Student: The target is the signal recognition particle 9 kDa protein from Strongyloidoidea: MGYIKEYEEFASLAQKLFKANPASSRYSTKYDSKKGSLTIKVTDNVECYIYRTNKLSDLKKTEELTQRLMKICVS

The starting nanobody is: QVQLQESGGGLVQAGGSLRLSCTTSGFTSSIFLMSWFRQAPGEEREFVGAITELFSLTYYADSVKGRFTISRDNAKNTFYLQMNSLKTEDTAVYYCAAGFDLRGSLKNAAYWGQGTQVTVSS

A model of the two together, with the target as the first chain:
């Protein structure tokens, strides 16, 4: 269980998990549009990292991360 | 509660174009990844492409890149697959899919439509 305070650190950890263990890695998001709050989680059933933000710029970064993780999953 | 309905399939000659639609309902408080898959007879479902909910970022399988385009119309709760320069190997049942998470295999999406047949004749 690890809340990561910095987005770039979280994004790096997420990509490392997916590259090392794509079959067992999961990435999920929950966005509350009324509160403007985003929570993202990545896990491979051993490590678990969570990032939370209400910054608008982070919304686009998380979708860009989703796109990058998709490339790993389908390649 | 979440519902997906595809439409727009049909018969088309090679080199032609076709646009599929996926109408969605029940999506509320989460960011969804919307995707298209296809399945030819006797084969496993194959990823075609995907689009993110908020900023419409896309990704395509190499086999369709440059020929297929995914877009969305939020006012209609619909996303689209525009298929150009169709080949006979594009013949398949096409499914739209949605999920709250990205798993190592995208075939594990949480919600699927019923599928629409696309047939490309030579």
């Amino acid at each position: 269980m690890g809340y990561i305070k910095e987005y770039e650190e979280f994004a790096s950890l997420a990509q490392k998990l997916f590259k090392a263990n794509p079959a067992s890695s999961r990435y999920s998001t929950k966005y509350d549009s009324k509160k403007g709050s985003l929570t993202i989680k990545v896990t491979d059933n051993v490590e678990c990292y969570i990032y939370r933000t209400n910054k608008l710029s982070d919304l686009k970064k998380t979708e860009e991360l989703t796109q990058r993780l998709m490339k790993i999953c389908v390649s | 509660q979440v519902q997906l309905q595809e439409s727009g399939g049909g018969l088309v000659q090679a080199g032609g174009s076709l646009r599929l639609s996926c109408t969605t309902s029940g999506f509320t408080s989460s960011i969804f990844l919307m995707s298209w898959f296809r399945q030819a007879p006797g084969e496993e479902r194959e990823f075609v492409g995907a689009i993110t909910e908020l900023f419409s970022l896309t990704y395509y399988a190499d086999s369709v890149k440059g020929r297929f385009t995914i877009s969305r119309d939020n006012a209609k709760n619909t996303f689209y697959l525009q298929m150009n320069s169709l080949k006979t190997e594009d013949t398949a049942v096409y499914y739209c899919a949605a999920g709250f998470d990205l798993r190592g295999s995208l075939k594990n999406a949480a919600y699927w439509g019923q599928g629409t047949q696309v047939t490309v004749s030579s």

Tutor: Every structure and every effect on binding here is a computational prediction, not a measurement.

Student: Numbering sequentially along each chain, the binder's Ser105 in CDR3 has no stable target contact. Does Ser105→Met do anything to binding at all?

Tutor: Not really, it's predicted to be neutral, so the starting design remains our reference. Methionine finds no lasting partner either, which probably explains it.

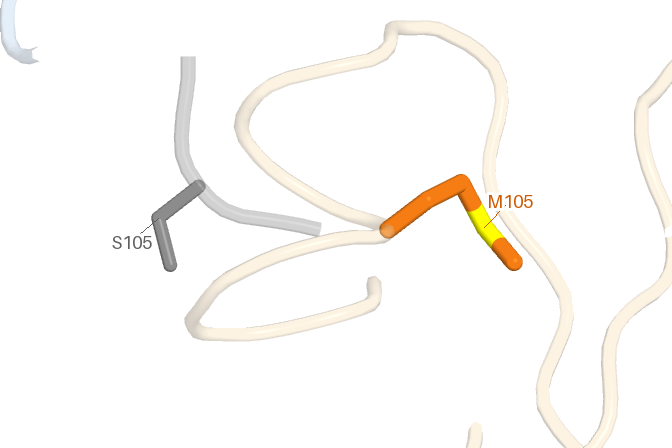
Ser105→Met, with the old binder overlaid on the new pose, the old side chain gray and the new orange; target residues, blue in close-ups, are too distant to appear. Dashes in these pictures mark polar contacts in a single prediction; some don't hold up in repeat predictions, and the text doesn't count them.

Student: Phe55 in CDR2 rests against the target's Leu59, Lys60 and Glu63, and its backbone hydrogen-bonds to Glu63. With Phe55→Ser, would binding suffer?

Tutor: Yes, predicted binding would suffer. The binder has no reliable placement, perhaps because serine is too small to cover that stretch of helix.

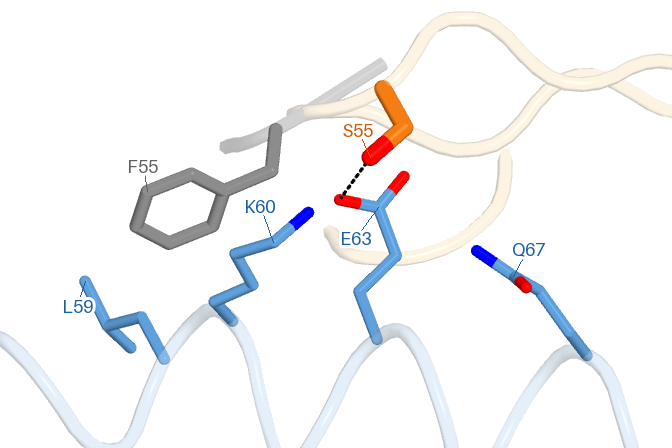
Phe55→Ser with target Leu59, Lys60, Glu63 and Gln67.

Student: In CDR3, Leu102 pairs backbones with target Tyr27 and touches Tyr27, Leu69, Met70 and Cys73, while Arg103 meets target Arg26. If I introduce Leu102→Ile + Arg103→Ser, does binding go down?

Tutor: No, it holds steady in the prediction, and the reference stays. Isoleucine keeps the backbone bond and contacts target Tyr27, Thr66 and Met70, while serine grazes Ser25 and Cys73. A similar hydrophobic side chain seems acceptable at 102.

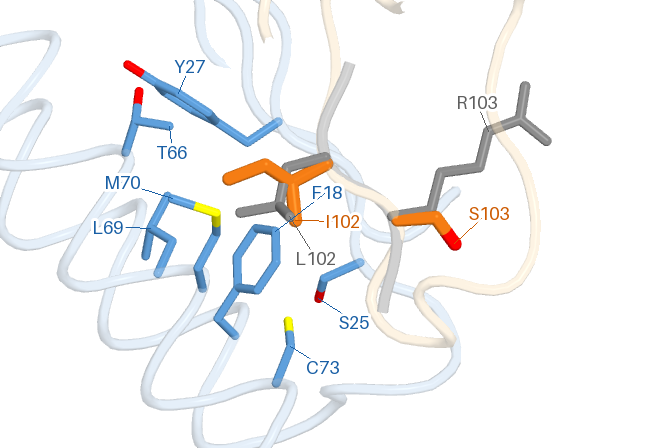
Leu102→Ile + Arg103→Ser with target residues including Ser25, Tyr27, Thr66 and Met70.

Student: Does Arg103→Phe alone, beside the target's Arg26, do anything?

Tutor: Yes, it strengthens predicted binding, and this design becomes the reference. Phenylalanine still lies against Arg26. Binder Leu57 gains target Gln67, and binder Leu102 loses Cys73. These shifts don't clearly explain the gain.

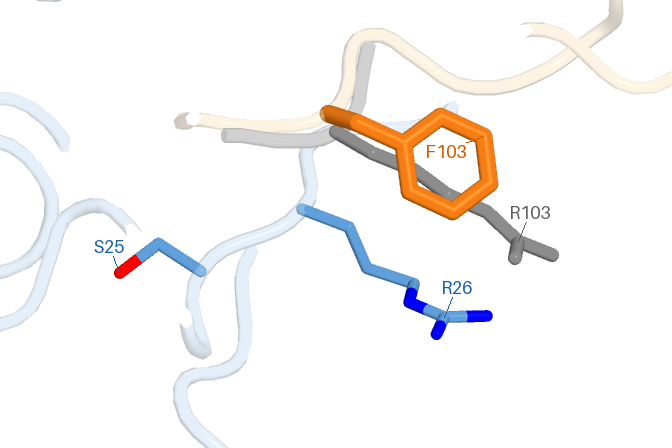
Arg103→Phe with target Ser25 and Arg26.

Student: Leu57 in CDR2 lies along the target's Glu63, Glu64 and Gln67. Would binding suffer with Leu57→His?

Tutor: Yes, it's expected to suffer. Histidine hydrogen-bonds to Gln67, but the backbone bonds from binder Glu53 to Glu63 and binder Thr58 to Gln67 disappear. The polar ring may unsettle the loop's fit along the helix.

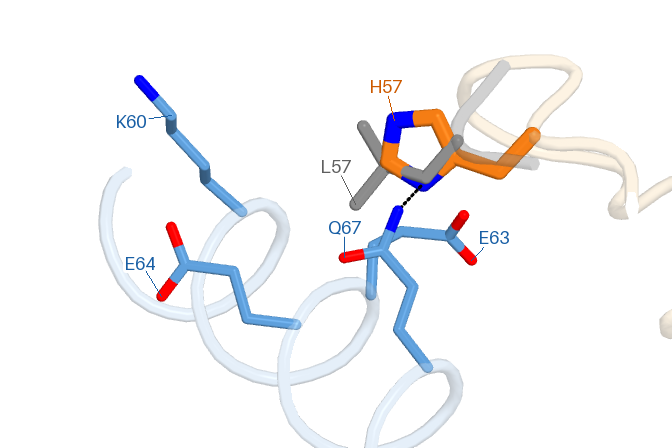
Leu57→His with target Lys60, Glu63, Glu64 and Gln67.

Student: Phe55 covers target Leu59, Lys60 and Glu63, and CDR3's Gly104 pairs backbones with target Ser25. If I introduce Phe55→Gly + Gly104→Val, does binding go down?

Tutor: Yes, predicted binding drops sharply, and no dependable binding arrangement emerges. Glycine removes the ring and valine may restrict the loop's backbone, but their effects can't be separated.

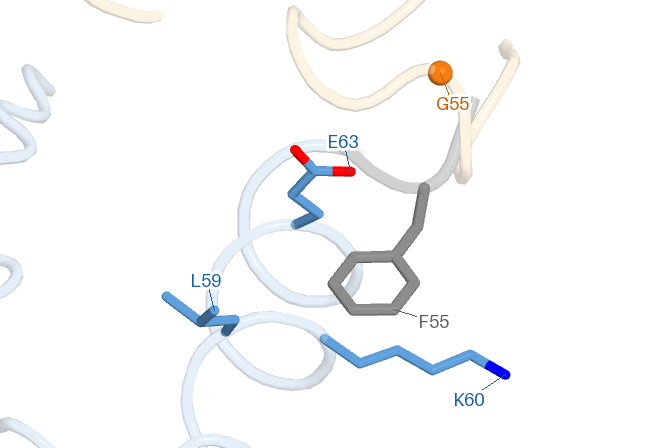
Phe55→Gly, overlaid on the earlier design's pose, with target Leu59, Lys60 and Glu63.

Student: CDR2's Tyr59 contacts target Met70, Lys71 and Val74, and in this reference Leu102 nestles among target Phe18, Tyr27, Leu69 and Met70. Does Tyr59→Leu + Leu102→Tyr change anything?

Tutor: Yes, it weakens modelled binding. Position 59 loses Val74, and Tyr102 touches only Met70, without the backbone bond to Tyr27. Leucine may be too short at one site, or tyrosine too bulky at the other.

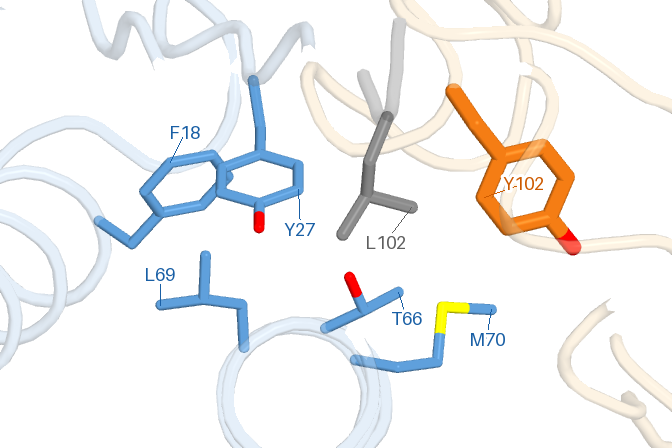
Leu102→Tyr with target Phe18, Tyr27, Thr66, Leu69 and Met70.

Student: If Leu102→Pro were made at that same hydrophobic patch, would binding suffer?

Tutor: Yes, computed binding would suffer. Proline touches target Phe18, Arg26 and Tyr27, but the backbone bond to Tyr27 goes, as does binder Gly104's to Ser25. Proline's rigidity and missing amide hydrogen probably disrupt pairing with the target strand.

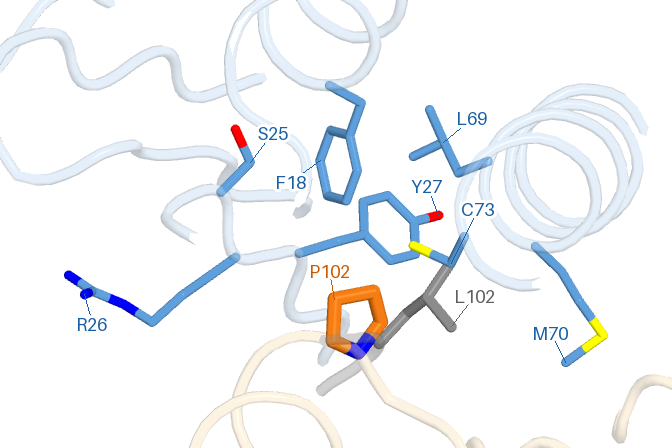
Leu102→Pro with target residues including Phe18, Ser25, Arg26 and Tyr27.

Student: So if I take the side chain out of that patch with Leu102→Gly, does binding go down?

Tutor: Yes, it drops in the prediction. Glycine holds no persistent contact, and binder Asp101 and Phe103 lose target Ser28 and Arg26, respectively. Leucine apparently anchors its neighbours too.

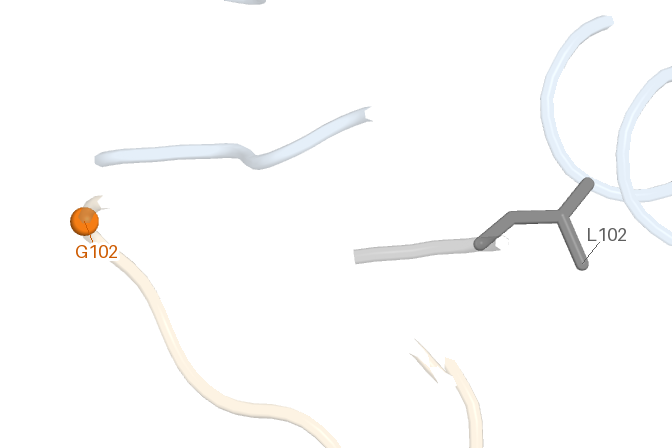
Leu102→Gly, with the old binder overlaid on the new pose and no target residue near enough to draw.

Student: Binder Ser105 just brushes target Pro22 in this reference. Does Ser105→Arg do anything at all?

Tutor: Yes, it weakens predicted binding. Arginine only skims target Cys73, while binder Gly104 loses its bond to Ser25 and binder Leu106 loses Cys73. Since methionine is tolerated in the starting design, charge may matter more than length.

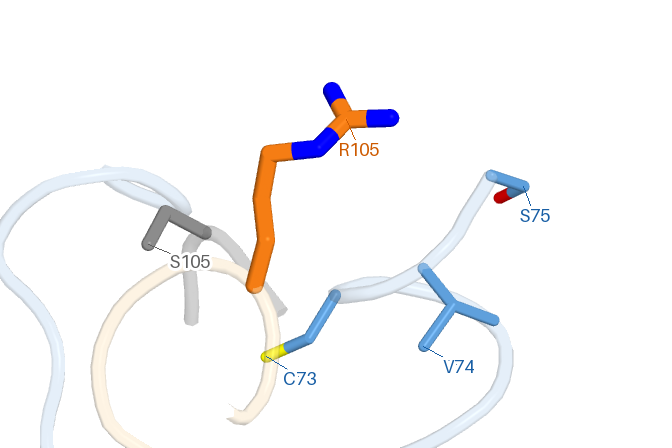
Ser105→Arg with target Cys73, Val74 and Ser75.

Student: CDR2's Leu54 and Phe55 both touch target Leu59 and Glu63 and make backbone bonds to Glu63, with Phe55 also reaching Lys60. Would binding suffer with Leu54→Trp + Phe55→Tyr?

Tutor: No, predicted binding would actually improve, making this the reference. The partners and backbone bonds are unchanged. Larger aromatics may cover the helix more fully, though neither mutation can take the credit alone.

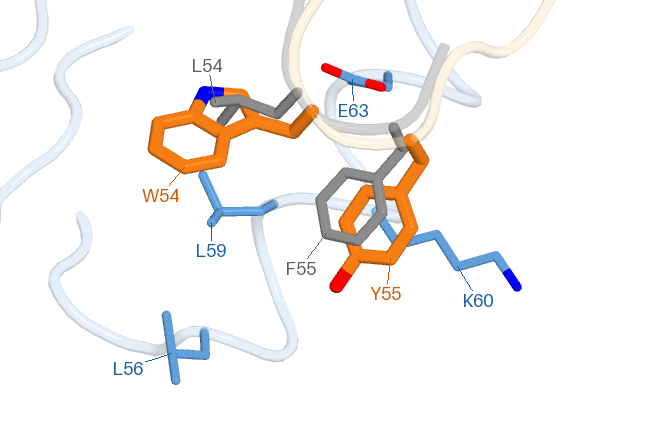
Leu54→Trp + Phe55→Tyr with target Leu56, Leu59, Lys60 and Glu63.

Student: Binder Phe103 leans on target Arg26. If I restore arginine with Phe103→Arg, does binding go down?

Tutor: No, it's predicted to go up, and this becomes the reference. Arginine keeps the Arg26 contact. Binder Phe32 gains target Ser28, and binder Thr52 and Leu102 gain Thr66, although binder Phe100 loses a backbone bond to Thr29 and Leu106 loses Met70. The opposite swap helps alongside Leu54 and Phe55, so the preference may depend on the rest of the binder.

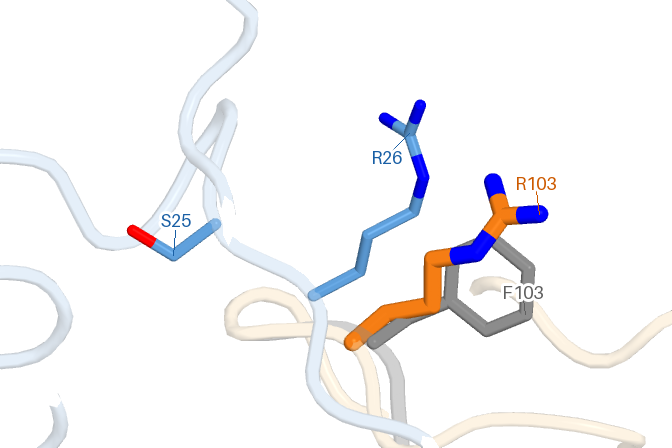
Phe103→Arg with target Ser25 and Arg26.

Student: CDR1's Phe32 contacts target Tyr27, Ser28, Thr29 and Thr66, while Tyr55 covers target Leu59, Lys60 and Glu63. Does Phe32→Tyr + Tyr55→Thr affect binding?

Tutor: Yes, it greatly weakens modelled binding, leaving no trustworthy pose. Losing the ring at 55 is a plausible cause, as with serine, but the added hydroxyl at 32 could contribute.

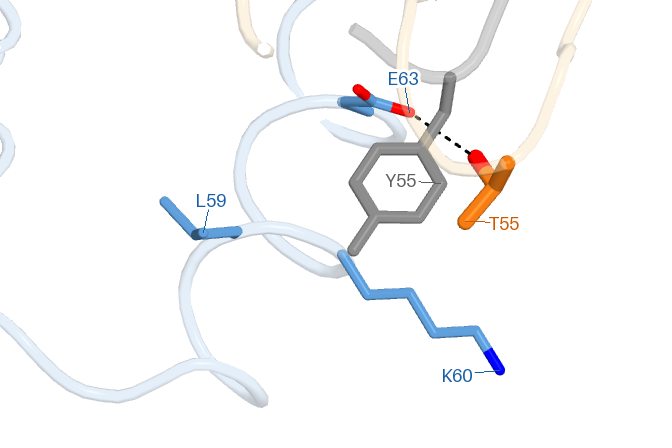
Tyr55→Thr with target Leu59, Lys60 and Glu63.

Student: Phe100 in CDR3 hardly reaches target Ser28. If Phe100→Ser were made, would binding suffer?

Tutor: Yes, it's expected to. Serine also just grazes Ser28, yet binder Thr52 loses its hydrogen bond to Glu63 and its contacts with Glu63 and Thr66. The ring may support the binding loops indirectly.

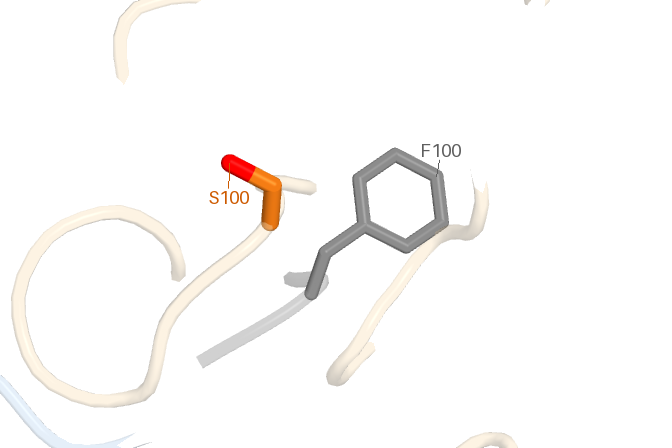
Phe100→Ser, with no target residue close enough to show.

Student: CDR2's Glu53 and Tyr55 both make backbone bonds to target Glu63, and the tyrosine spans Leu59, Lys60 and Glu63. If I introduce Glu53→Tyr + Tyr55→Leu, does binding go down?

Tutor: Yes, computed binding drops steeply. Both bonds survive, but leucine lies against target Lys60 and Glu64 and misses Leu59, and binder Phe32 loses Tyr27 and Ser28. Hydrophobicity alone may be insufficient at 55, though Tyr53 could share the blame.

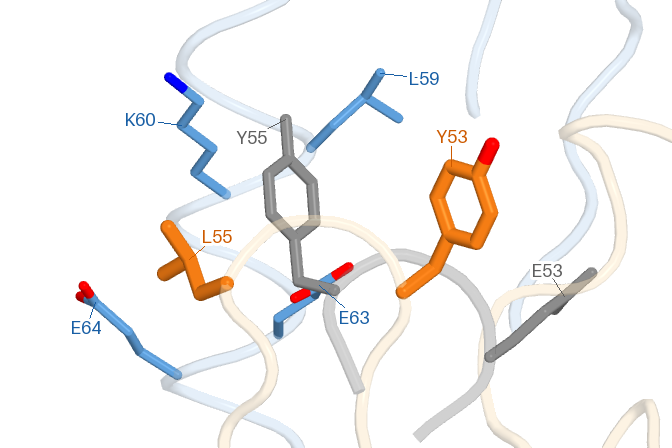
Glu53→Tyr + Tyr55→Leu with target Leu59, Lys60, Glu63 and Glu64.

Student: Leu57 touches target Glu63, Glu64 and Gln67, and CDR3's Asp101 touches target Arg26 and Ser28. Would binding suffer with Leu57→Asn + Asp101→Asn?

Tutor: Yes, predicted binding would suffer badly, with the binder's position too uncertain to assign contacts. Losing leucine's nonpolar surface, aspartate's negative charge near Arg26, or both could be responsible.

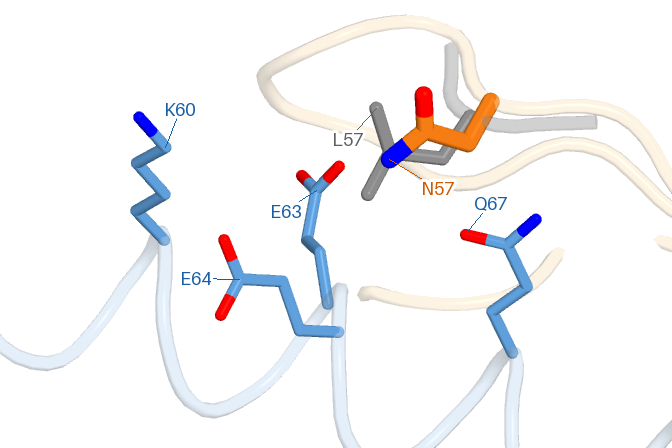
Leu57→Asn with target Lys60, Glu63, Glu64 and Gln67.

Student: Which design comes out best overall?

Tutor: The one carrying Leu54→Trp + Phe55→Tyr, with Arg103 restored. Its predicted binding is far better than the starting design's, and its interface is modelled with moderate confidence.

Its sequence is: QVQLQESGGGLVQAGGSLRLSCTTSGFTSSIFLMSWFRQAPGEEREFVGAITEWYSLTYYADSVKGRFTISRDNAKNTFYLQMNSLKTEDTAVYYCAAGFDLRGSLKNAAYWGQGTQVTVSS

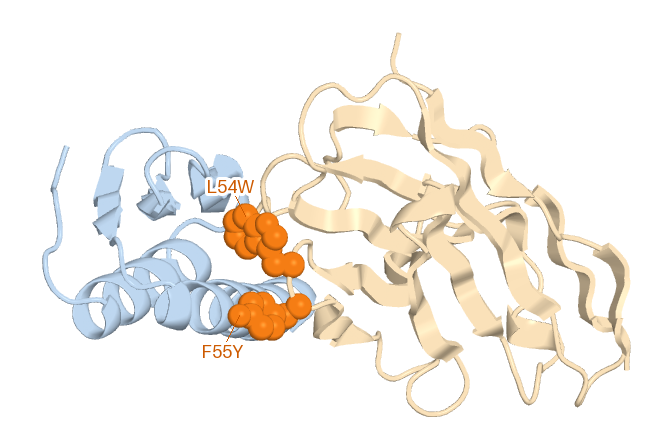
The whole final complex, with the target pale blue, the binder pale orange and the changed side chains, Trp54 and Tyr55, as orange spheres.

Student: What does this target want from a binder?

Tutor: The predictions favor large aromatics at binder positions 54 and 55, over the target helix around Leu59 and Glu63, with CDR2's backbone hydrogen-bonded to Glu63 and Gln67. They also favor keeping the binder's Leu57 and, less certainly, Tyr59 along that helix.

In CDR3, they favor a medium-sized hydrophobic residue at 102, between target Tyr27 and Met70, with backbone pairing to Tyr27 and Ser25. Binder Phe100 is worth keeping despite little direct contact, and the choice at 103 appears to depend on context.

They argue against small side chains at 55, polar replacements at 57, proline or glycine at 102, and arginine at 105.